Biochemist: What is the target, and where is its binding site?

Structural biologist: It is a FecR/PupR family sigma factor regulator from Pseudomonas aeruginosa. The site spans two helical stretches and an adjoining loop. Every structure and binding outcome here is predicted by computer, not measured.

Biochemist: The target sequence is: MNSPQEQQQIRQQGAEWAIRLDGGDLDRSRREALDGWLAADPRHPAALALAQRTWKQLGSLAEPRTMVQTPASGGCSSR

The starting binder, a nanobody, is: EVQLVESGGGLVQPGGSLRLSCAASGRTISNHAMAWYRQAPGKGRELVAGILDTGVAKYADSVKGRFTISRDNAKNTLYLQMNSLRPEDTAVYYCVAIDIGAIDDSSSISEDDIYWGQGTLVTVSS

Here is the predicted structure of the unmutated complex.
């Protein structure tokens, strides 16, 4: 069922769709394509969800300027 | 656990190029999502580029078309090719890795699942 090639292809497709969704510009044609892709394989929704979580976690490590000097030890991700 | 060591920073003229490397050790990075962050003096840390274990990459708008993130799993190394450098690119650049398995198993990531390098300084000045 799950050849390494199939798993990699599914993960790549999910990552690409996650980027498109992050950009917020799905027109009708692309929405129909997304819906078709999600319906085509029961593994596809999970692949999209994983990619979206992964992109979110990678982006969550940003450090806004507003919190840099409050005296709590371990401040501002000094790690 | 993964240890990350950045290299390749330095002083470069505007319009110049640098290639940063992030060598990983301890574990293979083949199942890790990776990114470059940067922090300029007096500013917050910001995402520059990210790359998933699949090789699919995403870039901050400020660097699109100028920077390229890539990975070489055989060498256990992440790269950032920086072209057309500008003074505003001056910052300490950090490599970061997150185990994708930790993302799958939890709705939140602890600091123990996030691995940072020490940073490498890039200065763009005439």
């Amino acid at each position: 069922m799950n050849s390494p090639q199939e798993q990699q292809q599914i993960r790549q497709q999910g990552a690409e769709w996650a980027i498109r969704l992050d950009g917020g510009d799905l027109d009708r044609s692309r929405r129909e394509a997304l819906d078709g892709w999600l319906a085509a394989d029961p593994r596809h929704p999970a692949a999209l969800a994983l990619a979206q979580r992964t992109w979110k976690q990678l982006g969550s490590l940003a450090e806004p300027r507003t919190m840099v000097q409050t005296p709590a030890s371990g401040g501002c991700s000094s790690r | 656990e993964v240890q990350l060591v950045e290299s390749g920073g330095g002083l470069v003229q505007p319009g110049g190029s640098l290639r940063l490397s992030c060598a990983a050790s301890g574990r293979t990075i083949s199942n890790h999502a990776m990114a470059w962050y940067r922090q300029a003096p007096g500013k917050g840390r910001e995402l520059v580029a990210g790359i998933l274990d699949t090789g699919v990459a995403k870039y901050a708008d400020s660097v699109k078309g100028r920077f390229t993130i890539s990975r070489d799993n055989a060498k256990n190394t992440l790269y950032l090719q920086m072209n057309s450098l500008r003074p505003e690119d001056t910052a300490v650049y950090y490599c970061v890795a997150i185990d994708i398995g930790a993302i799958d198993d939890s709705s939140s990531i602890s600091e123990d699942d996030i691995y940072w390098g020490q940073g490498t300084l890039v200065t763009v000045s005439s």

Numbering is sequential along each chain, not by an antibody scheme. Each round changes the baseline, the best binder so far. How does a variant with D to W at position 53, A to M at position 57 and S to Q at position 107 compare with the start?

Structural biologist: Its predicted affinity falls far short. Binder D53, in CDR2, forms a salt bridge with target R11, which tryptophan cannot replace; the other two positions only graze the target. The variant has no reliable pose, so its contacts are unknown.

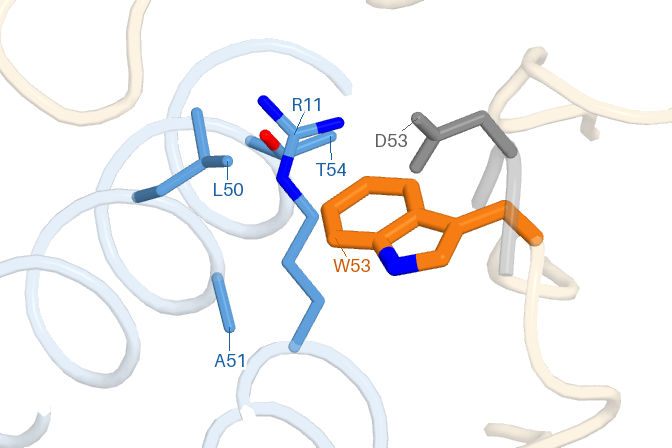
D to W at position 53 near target R11, with the old side chain gray, the new orange and target residues blue. The close-ups each come from a single predicted structure, whose polar contacts are dashed; the description keeps to bonds found in a majority of the models.

Biochemist: Is the binder stronger or weaker with K to V at position 58, I to R at position 100 and D to F at position 104?

Structural biologist: Much weaker in the prediction, with no trustworthy placement. The changes remove the salt-bridge partners of target D22 and R53 and put a charge where isoleucine meets target L50. Any of these could contribute.

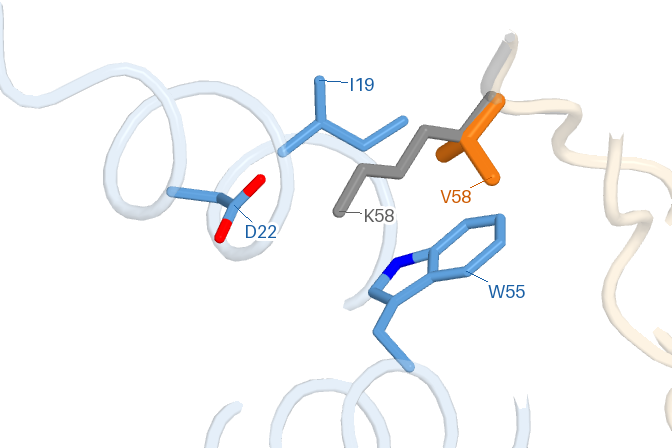
K to V at position 58, laid onto the earlier pose beside target I19, D22 and W55.

Biochemist: Do A to L at position 33, V to W at position 56, S to R at position 107 and I to L at position 109 leave binding unchanged?

Structural biologist: No, predicted binding drops sharply. Binder A33 rests against target L58, and binder V56 against target Q12, A15 and E16. Larger side chains may not fit there, though the pose is too uncertain to tell.

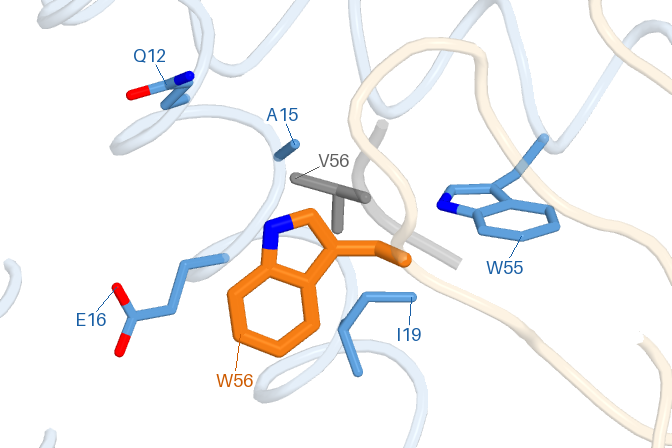
V to W at position 56, with target Q12, A15 and E16.

Biochemist: Do G to Y at position 50, V to I at position 56 and E to N at position 111 tighten or loosen the modelled complex?

Structural biologist: They loosen it greatly, and no dependable pose emerges. Binder G50 just brushes target W55 and L58, so I suspect a tyrosine ring crowds that spot.

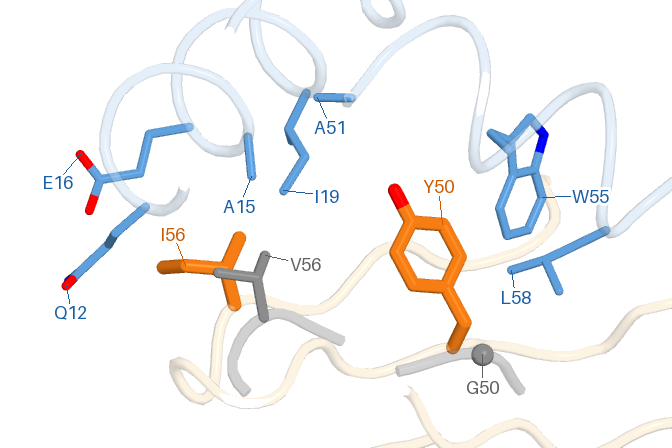
V to I at position 56 and G to Y at position 50, with target A15, W55 and L58.

Biochemist: Would you expect L to F at position 52, T to V at position 54, I to V at position 100 and D to L at position 104 to loosen the hold?

Structural biologist: No, the predicted hold tightens, making this the baseline. Binder F52 keeps target T54 and W55 and adds A15, I19 and A51, while binder V54 adds target Q8. In CDR3, L104 gives up the salt bridge to target R53 and joins binder V100 against target L50. Broader hydrophobic packing plausibly explains the gain.

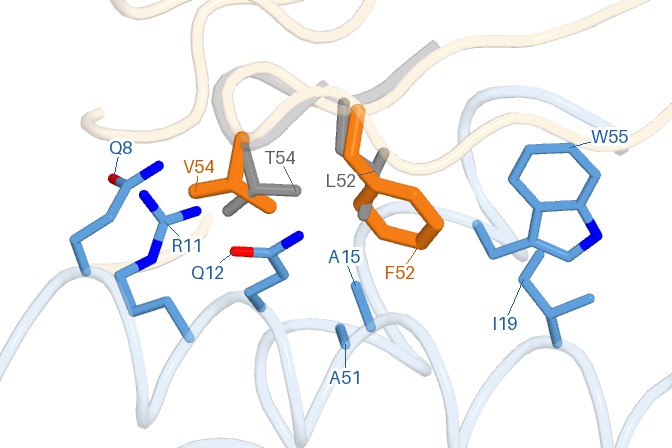
L to F at position 52 and T to V at position 54, with target Q8, A15, I19 and W55.

Biochemist: How does affinity compare after V to T at position 54, V to Y at position 56, V to K at position 96 and L to F at position 104?

Structural biologist: It is predicted to fall far below the baseline, without a credible pose. Binder V96 sits against target L61, and burying a lysine's charge there is probably costly.

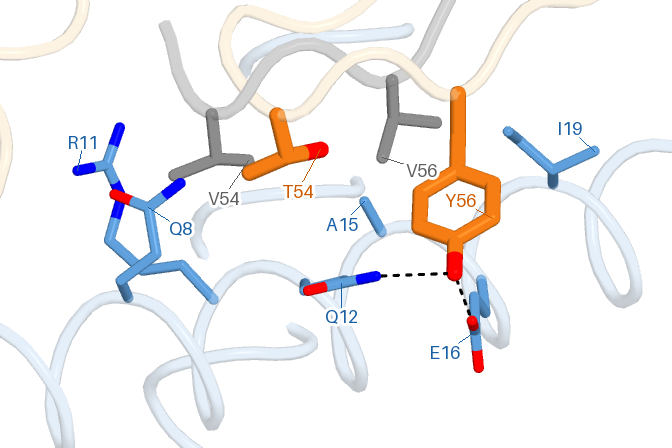
V to Y at position 56 and V to T at position 54, with target R11, Q12 and E16.

Biochemist: Do A to P at position 35, G to I at position 50 and K to N at position 58 make a stronger binder or a weaker one?

Structural biologist: A far weaker one, as modelled. Binder P35 and I50 gain packing against target L58, but the salt bridge to target D22 goes, as do hydrogen bonds from the binder's framework Y37 to the target backbone. The added bulk may shift the binder.

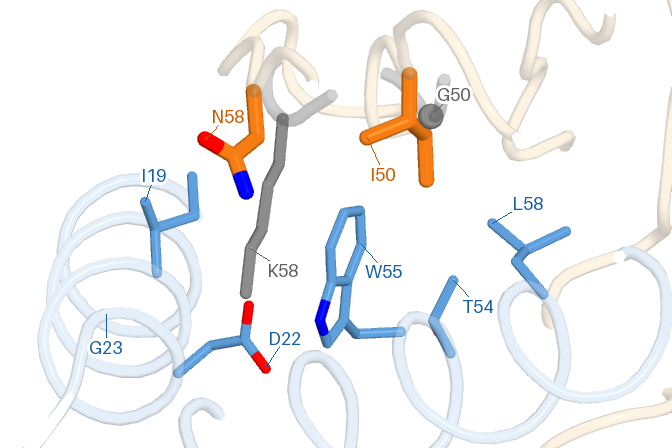
K to N at position 58 and G to I at position 50, with target D22, W55 and L58.

Biochemist: Is binding unchanged by M to F at position 34, G to M at position 50, V to Y at position 54 and L to I at position 104?

Structural biologist: No, computed binding goes down steeply. Binder Y54 gains a backbone hydrogen bond to target Q12, and binder M50 presses on target W55 and L58. However, binder F52 loses target I19, and framework R45 loses its hydrogen bonds to target L61 and E63. Filling position 50 is again a suspect.

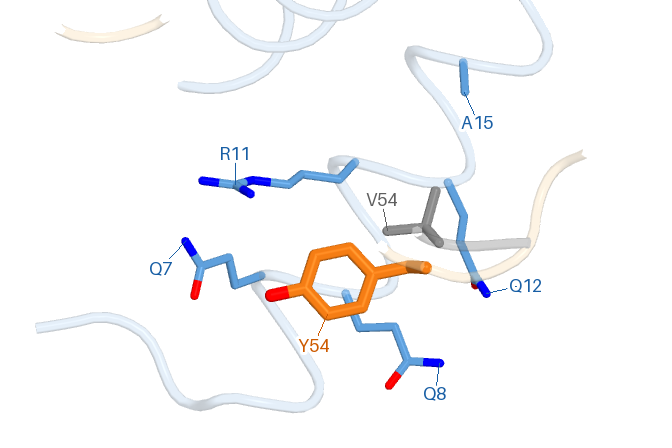
V to Y at position 54, with target Q8, R11 and Q12.

Biochemist: Is the complex tighter or looser with F to Y at position 52, I to P at position 103 and S to D at position 107?

Structural biologist: Much looser in the model. Binder Y52 misses target I19, perhaps because its hydroxyl suits that hydrophobic patch poorly. Proline loses isoleucine's contacts with target L50, R53 and T54, and a new backbone hydrogen bond from binder D107 to that arginine apparently cannot compensate.

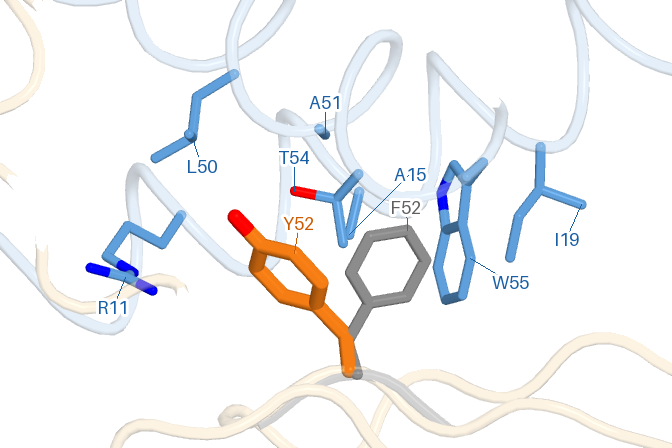
F to Y at position 52, with target A15, I19 and W55.

Biochemist: Would M to Q at position 34, D to Q at position 53, V to K at position 56 and K to H at position 58 loosen the hold?

Structural biologist: Yes, the predicted hold loosens. Binder K56 gains a salt bridge to target E16, but the bridge to target R11 disappears and the one to target D22 becomes a hydrogen bond. That looks like an unfavorable trade.

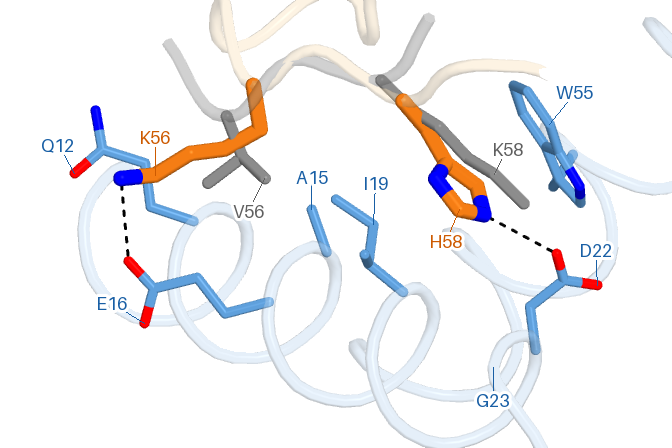
V to K at position 56 and K to H at position 58, with target E16 and D22.

Biochemist: How does the variant with G to L at position 50, V to L at position 96, I to W at position 103 and I to F at position 114 compare?

Structural biologist: Its computed affinity trails the baseline badly. Binder F114 still meets target L61, but binder L96 hardly does, and W103 finds no lasting partner. Leucine at position 50 contacts target W55 and L58, possibly holding the binder too far out.

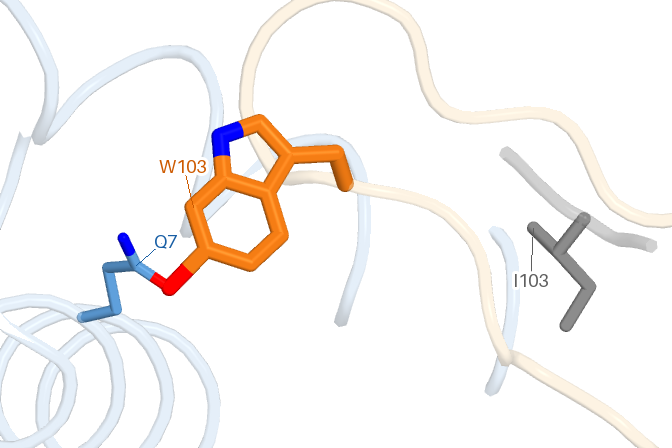
I to W at position 103, with the old binder laid onto the new pose and target Q7 drawn.

Biochemist: Which describes the binder with I to L at position 103, S to R at position 106 and I to V at position 109: stronger or weaker?

Structural biologist: Stronger, by prediction, and it becomes the baseline. Binder L103 trades target L50 for Q57, while binder R106, V109 and V54 gain backbone hydrogen bonds to target R53, Q57 and Q12, respectively. That suggests better seating of the loops.

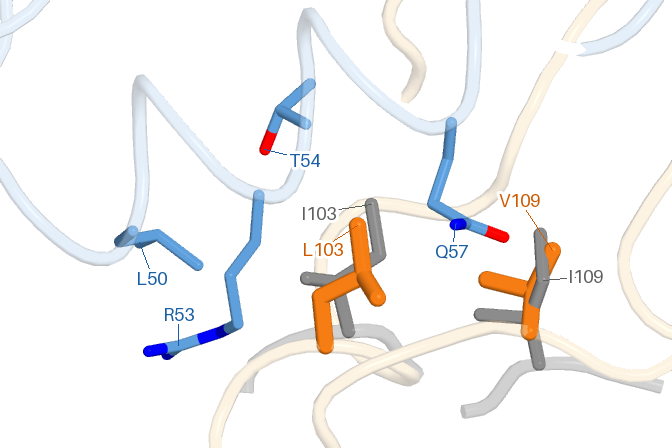
I to L at position 103 and I to V at position 109, with target R53, T54 and Q57.

Biochemist: Do I to L at position 98, L to Q at position 103 and S to D at position 108 leave binding as it is?

Structural biologist: No, predicted binding goes down. Binder L98 exchanges target Q57 for T54, and binder Q103 leaves target R53, T54 and Q57 for L50. Binder V109 also loses its hydrogen bond, so CDR3 seems less well anchored.

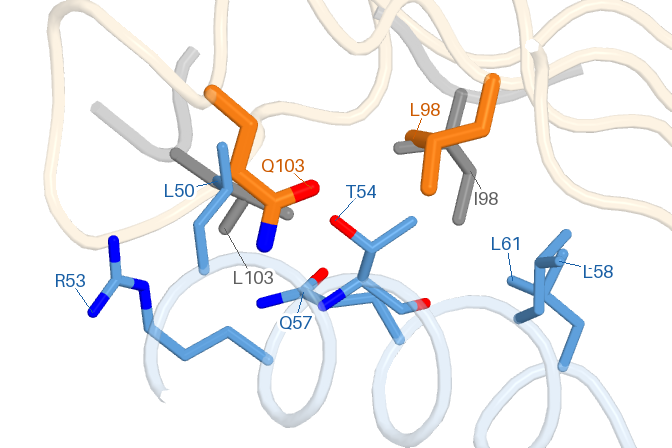
L to Q at position 103 and I to L at position 98, with target L50, T54 and Q57.

Biochemist: In the model, do I to P at position 51, V to I at position 54 and S to K at position 108 tighten or loosen the complex?

Structural biologist: They loosen the modelled complex severely, leaving its arrangement uncertain. Binder I51 only skims target W55 and L58, but proline could distort the strand that presents its neighbor F52.

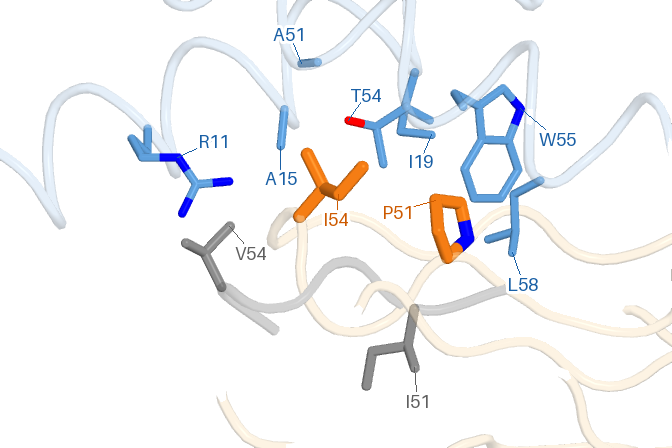
V to I at position 54 and I to P at position 51, laid onto the earlier pose near target R11 and W55.

Biochemist: Would you expect a looser hold from I to S at position 98, R to Q at position 106 and V to N at position 109?

Structural biologist: Yes, a far looser one is predicted. Binder S98 hydrogen-bonds to target Q57 but offers less nonpolar surface than isoleucine. Positions 106 and 109 lose their backbone hydrogen bonds to target R53 and Q57, which may add to the cost.

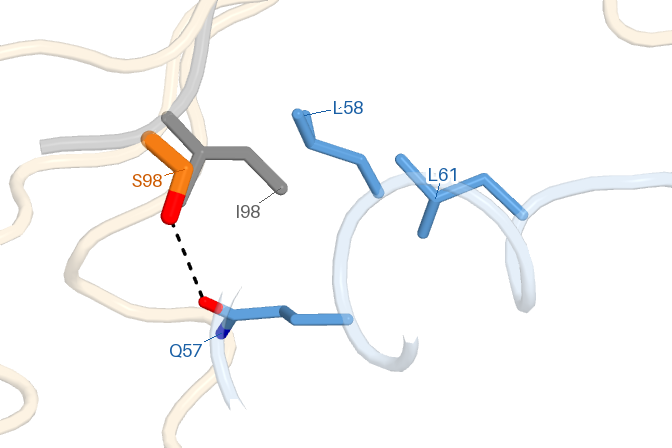
I to S at position 98, with target Q57, L58 and L61.

Biochemist: Where does affinity stand with F to L at position 52, V to T at position 54 and D to Y at position 105?

Structural biologist: Below the baseline, as computed. The two reversions give up contacts with target Q8, A15, I19 and A51, while position 105 stays off the target. This supports the value of the CDR2 packing without separating the two positions.

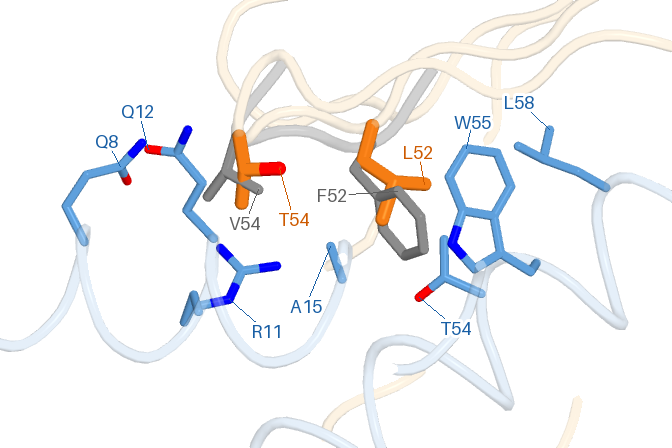
F to L at position 52 and V to T at position 54, with target Q8, A15 and W55.

Biochemist: Is the binder stronger or weaker with T to S at position 28, V to A at position 96 and S to D at position 107?

Structural biologist: Stronger in the prediction, so all three carry forward. Binder D107 now lies against target R53, where opposite charges may help. Yet binder A96 scarcely reaches target L61, position 28 stays off the target, and binder Y37 loses hydrogen bonds, so the contacts explain this only partly.

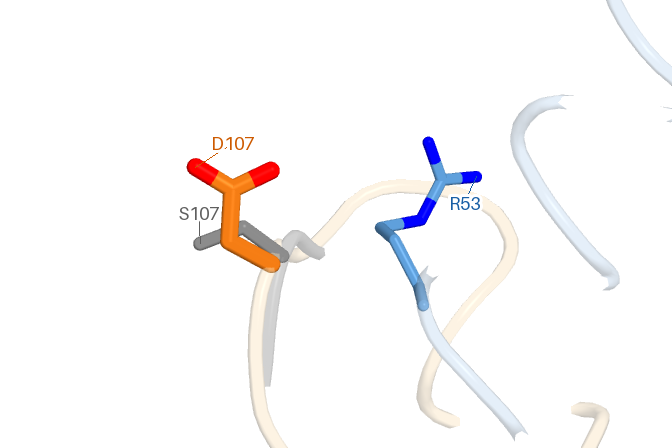
S to D at position 107, with target R53.

Biochemist: Do F to W at position 52, K to S at position 58 and I to V at position 98 leave binding unchanged?

Structural biologist: Yes, predicted binding is about the same, and the baseline stays. Binder W52 keeps phenylalanine's contacts and hydrogen-bonds to the backbone of target A51. Serine forfeits the salt bridge to target D22, and valine loses target L58. Gains and losses may cancel.

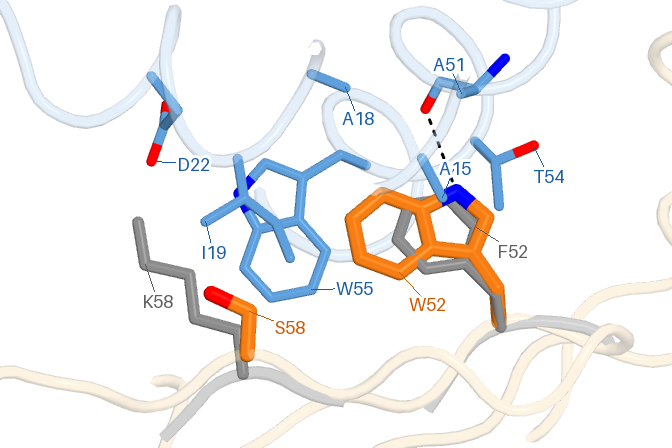
F to W at position 52 and K to S at position 58, with target D22, A51 and W55.

Biochemist: Do M to I at position 34, I to Q at position 98 and L to E at position 103 tighten or loosen the complex?

Structural biologist: They greatly loosen the modelled complex. Binder Q98 hydrogen-bonds to target Q57 but loses L58. Binder I34 and E103 make no lasting contact, and binder D107 leaves target R53. Polar residues seem poor substitutes at positions 98 and 103.

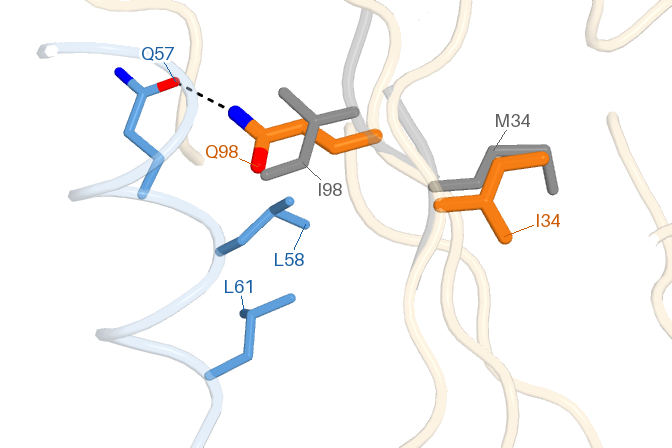
I to Q at position 98 and M to I at position 34, with target Q57 and L58.

Biochemist: Which design is best overall?

Structural biologist: The one combining the changes from rounds 5, 12 and 17, which is predicted to bind far better than the start: EVQLVESGGGLVQPGGSLRLSCAASGRSISNHAMAWYRQAPGKGRELVAGIFDVGVAKYADSVKGRFTISRDNAKNTLYLQMNSLRPEDTAVYYCAAIDVGALLDRDSVSEDDIYWGQGTLVTVSS

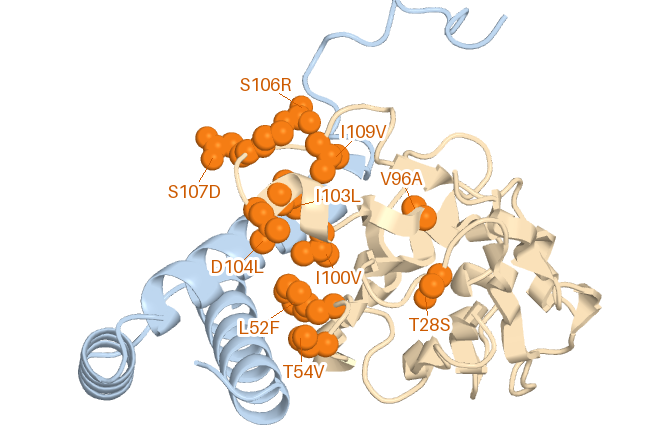
The final complex, with the target pale blue, the binder pale orange and side chains that differ from the start as orange spheres.

Biochemist: What does this target want from a binder?

Structural biologist: Changes always come in groups, so individual preferences are inferences. In CDR2, the predictions favor phenylalanine, or perhaps tryptophan, at position 52, spanning target A15, I19 and W55, with compact valines at 54 and 56. Binder D53 and K58 pair with target R11 and D22, though the latter bridge appears replaceable.

In CDR3, they favor aliphatic side chains: I98 against target Q57 and L58, L103 against target T54, and V100 and L104 against target L50. Backbone hydrogen bonds and an aspartate at position 107 engage target R53, while binder Y37, R45, I114 and W116 surround target L61.

They disfavor bulk in place of binder G50, larger residues at 56, polar residues at 98 or 103, and proline at 35, 51 or 103.